The target is a glycoside hydrolase from Bacteroidota.

Target sequence: MLFKKYNCYIVVVLLIFISCHSNKKTTTEQKKEIAYKSVQTKYATLLNVAPSEIHNITLYNFIDKWIGVKYKYGGQTQEGVDCSGFVNILYKEVYQKVLPRSSSDIAKQLKSTTKNKLSEGDILVFDIDGKKSSHVGIYLTNNKFVHSSTSKGVIISSLELPYYQKSFSKAGQL

Starting minibinder sequence: MYTEEKLEKIRYRIPLFFEHRYMEYVADAETLGRDINDPAAIAEFLAQLEETFAAFLPRLLAEEA

Computed backbone of the complex, before any changes:
Amino acid sequence: MLFKKYNCYIVVVLLIFISCHSNKKTTTEQKKEIAYKSVQTKYATLLNVAPSEIHNITLYNFIDKWIGVKYKYGGQTQEGVDCSGFVNILYKEVYQKVLPRSSSDIAKQLKSTTKNKLSEGDILVFDIDGKKSSHVGIYLTNNKFVHSSTSKGVIISSLELPYYQKSFSKAGQL
Amino acid sequence: MYTEEKLEKIRYRIPLFFEHRYMEYVADAETLGRDINDPAAIAEFLAQLEETFAAFLPRLLAEEA
């Protein structure tokens, strides 16, 4: 009788400890979940979309690291980056593709798509400063794109603004 | 040496550069909800304009050479 009574208490105590251990998340998993939602919430707000539309976290983590980097002609670093330099680095790190270095050579290789069929990662080509195929960016969603602007460096801009509507030339993928 | 045709292209593209930088400034201000007349925004725009023109002009001259 006494032996069975003590075994019952041991089993109950062990079950309580096992249940408590199985419910803990690691600090690393908690940090990853917070970082994921932080980037998702930030860019959903910036793009004016639902958070569920921000699903390519590799892309948005890349963008978050590069936002505000200054424009520099010929630049390919976080010290300064030009339009095609930024598109090159993004495509290499996010999409594992190597692009031509210049905006004009990128534009020559595009398989064109229409503006109403744009998808995430499509390359946008603009004509600025009196020169064809002189600027490039990466389409995101909701008529928004990321690029290294000649005046502002890495920024998210809207295709709906008159300047970008006027300068838009074509879009596509390689 | 520059031909007269190349000199005219240079003269055309310089004003267009400044026009496009101003249009970008206005577009970015609208996107960010910023006042285009804010003195800090104007100072930043002018500093960036000076830097980007310093890079643009030598490139333009080399392209038309």

Every structure and binding outcome described here is computed, not measured.

## Round 1

Would the R13F, Q48Y and R59W variant be predicted to engage the target better than the starting design?

No, it is predicted to bind far worse, so the start remains the reference, the best design so far and the basis for new changes. Originally, binder Arg13 hydrogen-bonds to target Asp129's backbone, while Gln48 and Arg59 rest against target Ser151 and Tyr73. With three aromatic replacements, no reliable binding arrangement emerges, and no single change can be blamed.

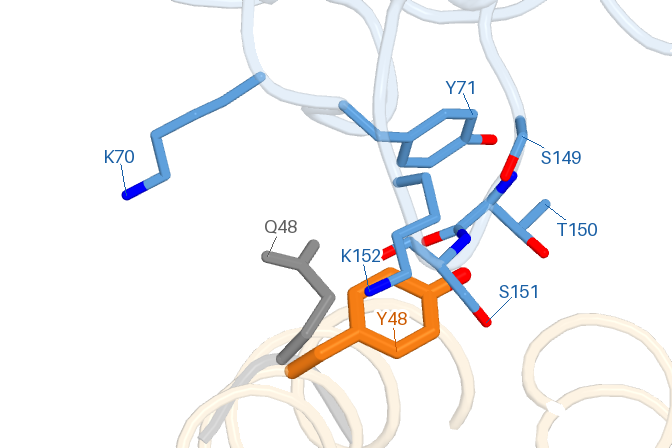
Q48Y overlaid on the reference pose near target Tyr71 and Ser151, with the old side chain gray, the new orange and target residues blue. Here and below, any dashes link polar atoms that lie close in one sampled model; only those that persist from model to model count as bonds in the text.

## Round 2

Is A29M a favourable change for predicted binding?

Yes, it is computed to be favourable and joins the reference. Binder Ala29, in helix 1, has no steady target contact, and methionine only grazes target Lys152. The benefit may be indirect: binder His20 trades hydrogen bonds with target Asp129 for one with Tyr163, binder Arg21 loses its bond to that tyrosine, and binder Thr52 meets target Tyr71.

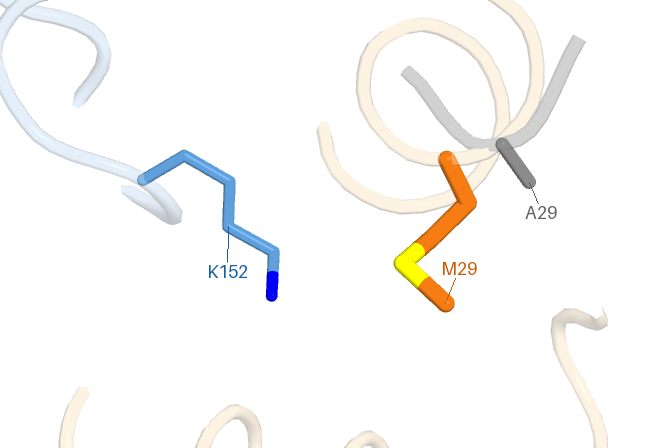
A29M beside target Lys152.

## Round 3

How does the I36K and Q48R variant compare with the reference in predicted affinity?

It is modelled to outperform the reference, and both changes are kept. Binder loop position 36 makes no steady contact either way. In helix 2, Arg48 retains glutamine's hydrogen bond to target Tyr71's backbone but loses its packing against target Ser151. Binder Arg13 newly meets target Lys131, which may help, though neither change is tested alone.

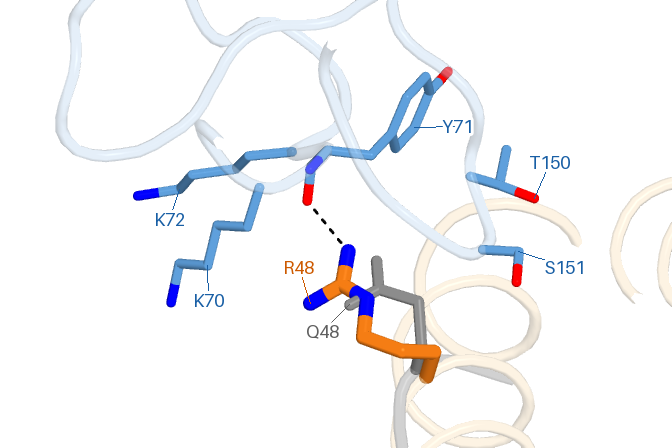
Q48R near target Lys70, Tyr71 and Ser151.

## Round 4

Would the predictions prefer R21E, L32N and A55L over the reference?

No, the reference is expected to bind far better. Binder Arg21 forms a salt bridge with target Asp129, Leu32 lies against target Lys152 and Ile155, and Ala55 meets target Tyr73. The variant cannot be placed confidently. Repulsion between glutamate and target Asp129 is one plausible cause.

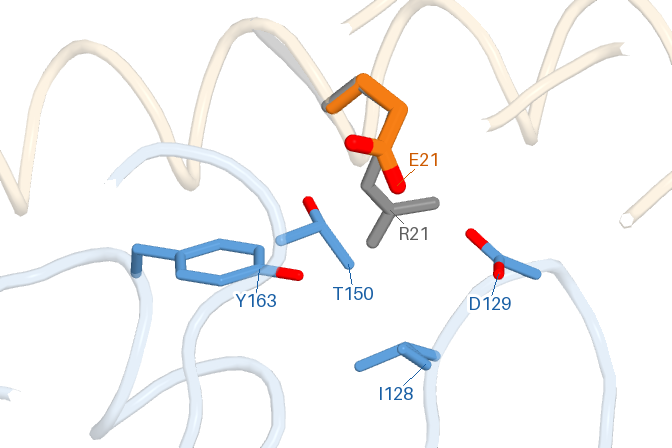
R21E overlaid on the reference pose near target Asp129 and Thr150.

## Round 5

Could you say whether E24K favours modelled binding?

It is predicted to be strongly unfavourable. Binder Glu24, in helix 1, hydrogen-bonds to target Ser149 and Thr150 and to the backbone of Thr150 and Ser151. Lysine cannot accept hydrogen bonds as a carboxylate does, which probably explains why no dependable pose remains.

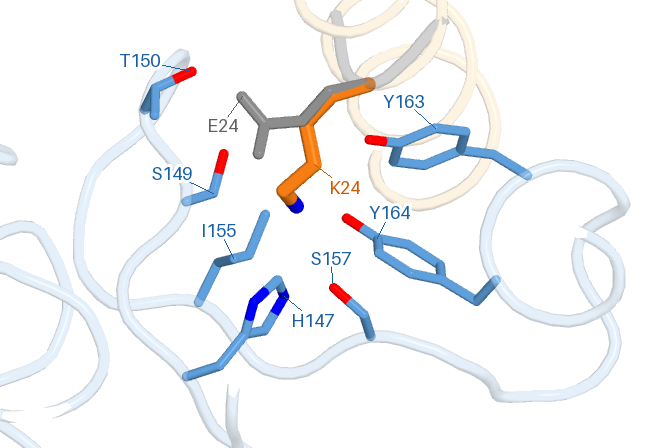
E24K overlaid on the reference pose near target Ser149 and Thr150.

## Round 6

How does computed affinity respond to M23E and F53Y?

It falls far short of the reference in the prediction. Binder position 23 still leans on target Tyr163, and position 53 has no steady contact before or after. Binder His20, however, loses its hydrogen bond to that tyrosine, and binder Arg13 and Arg21 lose some packing. Nonpolar methionine may suit the ring better than glutamate.

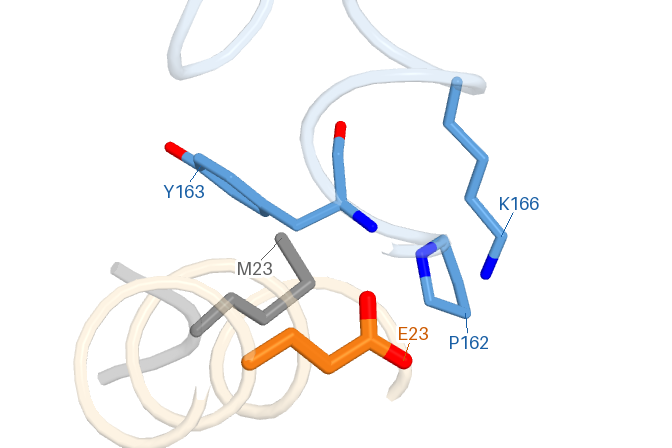
M23E near target Tyr163 and Lys166.

## Round 7

Would M23E with R48Q be expected to engage the target better?

No, the reference is predicted to bind far better. Binder Glu23 gains a salt bridge to target Lys166, but binder His20 abandons target Tyr163, and Gln48 lacks arginine's bond to target Tyr71's backbone. The new charge pair apparently cannot offset these losses.

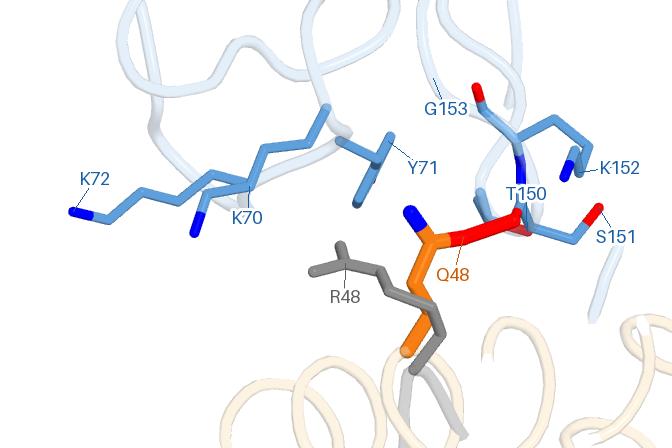
R48Q near target Tyr71 and Ser151.

## Round 8

Are F17Y, E30K and L32F together favourable for predicted binding?

No, they are computed to be very unfavourable, leaving no convincing pose. In the reference, binder Phe17 brushes target Asp129, Glu30 rests on target Leu161, and Leu32 fits against target Lys152 and Ile155. Added bulk or reversed charge could be responsible.

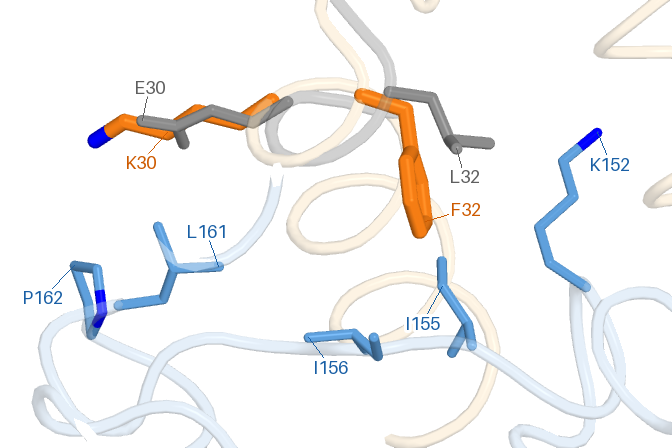
L32F and E30K overlaid on the reference pose near target Lys152, Ile155 and Leu161.

## Round 9

Where does the K6Q, F53Y and E64Y variant stand in modelled affinity?

It is predicted to outperform the reference and replaces it. None of these helical binder positions steadily contacts the target before or after, so contacts do not explain the gain. Tolerance of F53Y here suggests that M23E drives the loss in round 6.

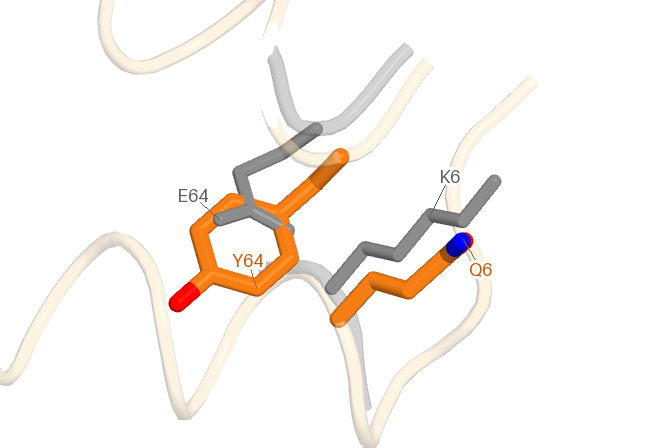
K6Q and E64Y, with no target residue close enough to draw.

## Round 10

Would A27L with T31I be preferred for engaging the target in the model?

No, the reference is predicted to bind better. Binder Ala27 skims target Leu161, Tyr163 and Tyr164, while Thr31 sits against target Ile155. The variant docks differently, with Leu27 against target Lys152 and Ile155, and Ile31 on alanine's former patch. The larger side chains may not fit the original arrangement.

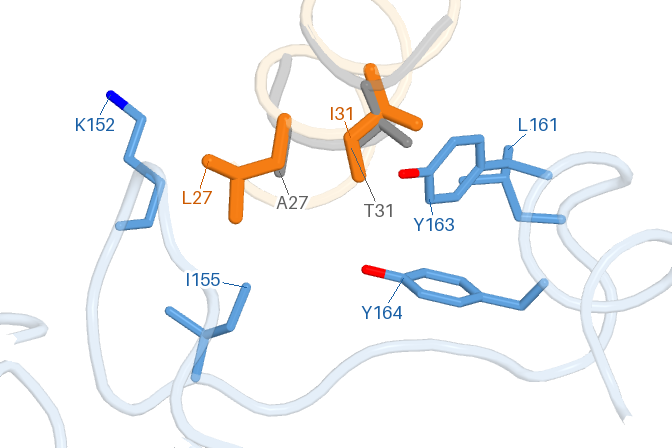
T31I and A27L near target Ile155, Leu161 and Tyr163, with the old binder overlaid on the new pose.

## Round 11

Is E24S a helpful change for computed binding?

No, it is predicted to be highly unfavourable. The binder shifts pose, and its Ser24 holds no steady contact. Serine is polar but probably too short to reproduce glutamate's bonds with target Ser149, Thr150 and Ser151.

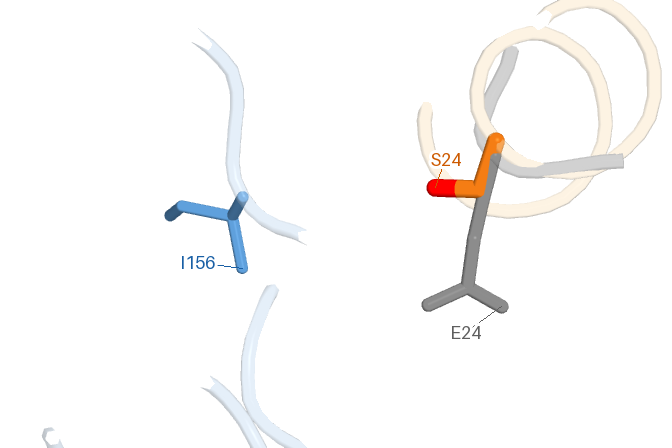
E24S with target Ile156, the old binder overlaid on the new pose.

## Round 12

How does F17L with R21Y compare in expected affinity?

It is modelled to fall far below the reference. Binder Tyr21 loses arginine's salt bridge to target Asp129 and hydrogen bond to Thr150. Binder Leu17 now nestles against that aspartate and binder Arg13 forms a salt bridge with it, apparently without compensating.

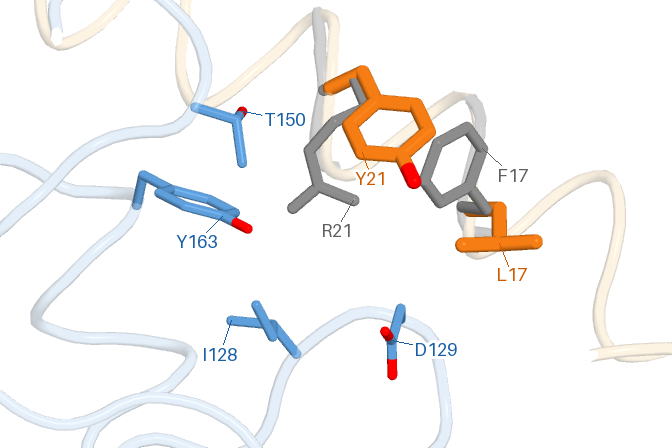
R21Y and F17L near target Asp129 and Thr150.

## Round 13

Would the predictions choose L16S with E63A over the reference?

No, the reference is computed to bind far better. Binder Ser16 keeps leucine's contact with target Asp129 and adds a hydrogen bond to target Gly130's backbone, but Ala63 loses glutamate's packing and salt bridge with target Lys131. Losing that pairing or leucine's nonpolar bulk could explain the drop.

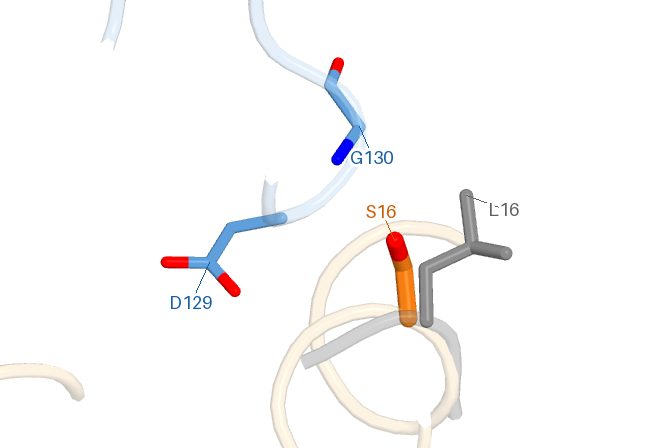
L16S beside target Asp129 and Gly130.

## Round 14

Is F17L alone favourable for predicted binding?

No, it is predicted to be severely unfavourable, with no trustworthy placement. Binder Phe17 only grazes target Asp129, so contacts explain little. The ring may support neighbouring binder side chains, although leucine does permit a pose alongside R21Y in round 12.

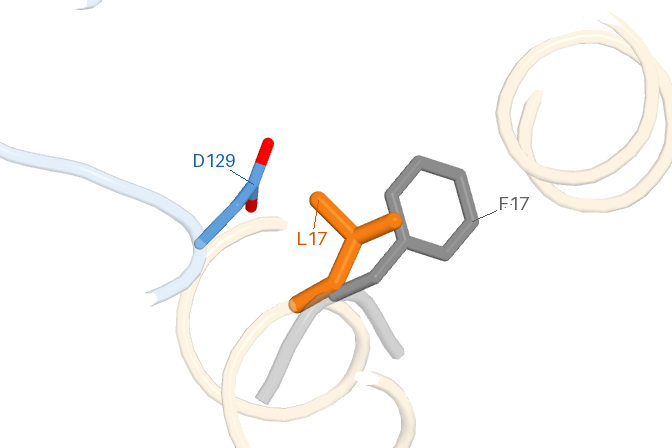
F17L overlaid on the reference pose beside target Asp129.

## Round 15

How does H20R fare against the reference in computed affinity?

It is predicted to fall far short. Binder His20 nests among target Ile128, Asp129 and Tyr163, hydrogen-bonding to the tyrosine. Arginine yields no reliable pose despite the nearby negative charge, suggesting that this site suits a compact ring.

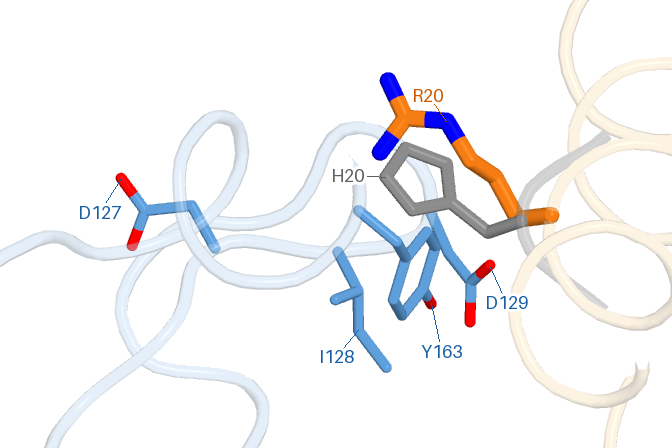
H20R overlaid on the reference pose near target Ile128, Asp129 and Tyr163.

## Round 16

Would R21S be expected to improve engagement of the target?

No, the reference is modelled to bind far better. Binder Ser21 loses arginine's links to target Asp129 and Thr150, and binder Thr31 leaves target Ile155. This isolated change supports a need for length and positive charge, consistent with the glutamate and tyrosine variants.

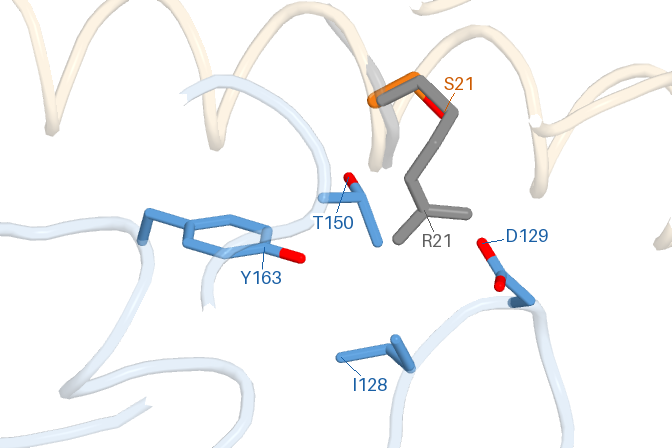
R21S near target Asp129 and Thr150.

## Round 17

Are M23E and E24D favourable for modelled binding?

No, they are predicted to be strongly unfavourable, and the binder's placement becomes uncertain. Aspartate keeps binder Glu24's charge but may not reach target Ser149, Thr150 and Ser151. Replacing binder Met23 against target Tyr163 is already suspect, so the effects cannot be separated.

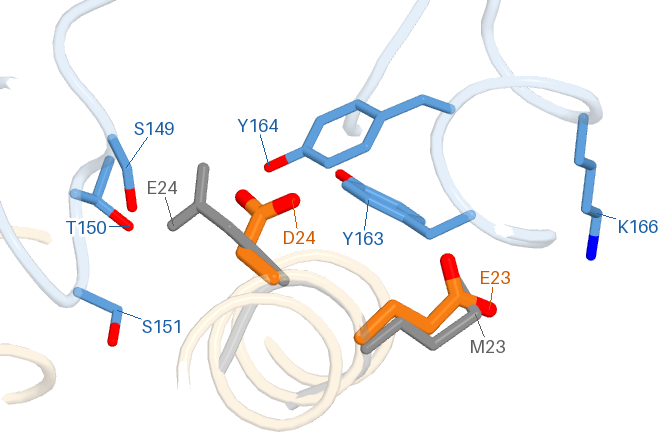
E24D and M23E overlaid on the reference pose near target Ser149, Thr150 and Tyr163.

## The design and its target

The best design comes from round 9, carries K6Q, A29M, I36K, Q48R, F53Y and E64Y, and is predicted to bind far better than the start, with a confidently modelled interface.

Final sequence: MYTEEQLEKIRYRIPLFFEHRYMEYVADMETLGRDKNDPAAIAEFLARLEETYAAFLPRLLAEYA

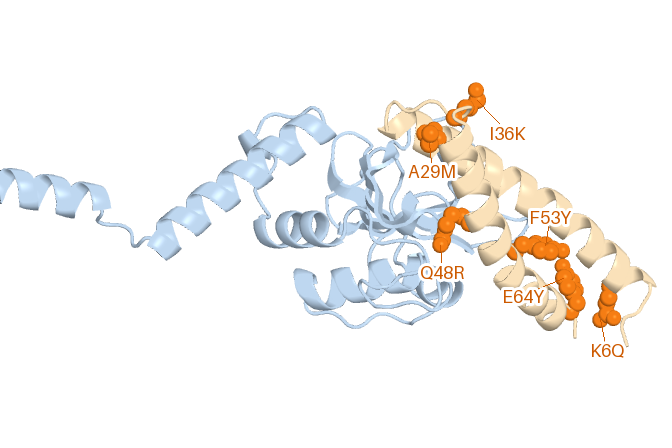
The final complex, with the target pale blue, the binder pale orange and side chains differing from the start as orange spheres.

The predictions favour an interface centred on binder helix 1. Single changes support compact His20 against target Ile128, Asp129 and Tyr163, long, positive Arg21 paired with target Asp129, and Glu24 accepting hydrogen bonds from target Ser149, Thr150 and Ser151. They also favour keeping binder Phe17 despite its slight contact.

Combined changes give weaker support for the binder's nonpolar Met23 and Leu32, small Ala27 and Thr31, Arg48 reaching target Tyr71's backbone, and acidic Glu63 beside target Lys131. The predicted gains all come from changes outside the central positions. Within that centre, the predictions favour avoiding charge reversals, shortened side chains and added bulk.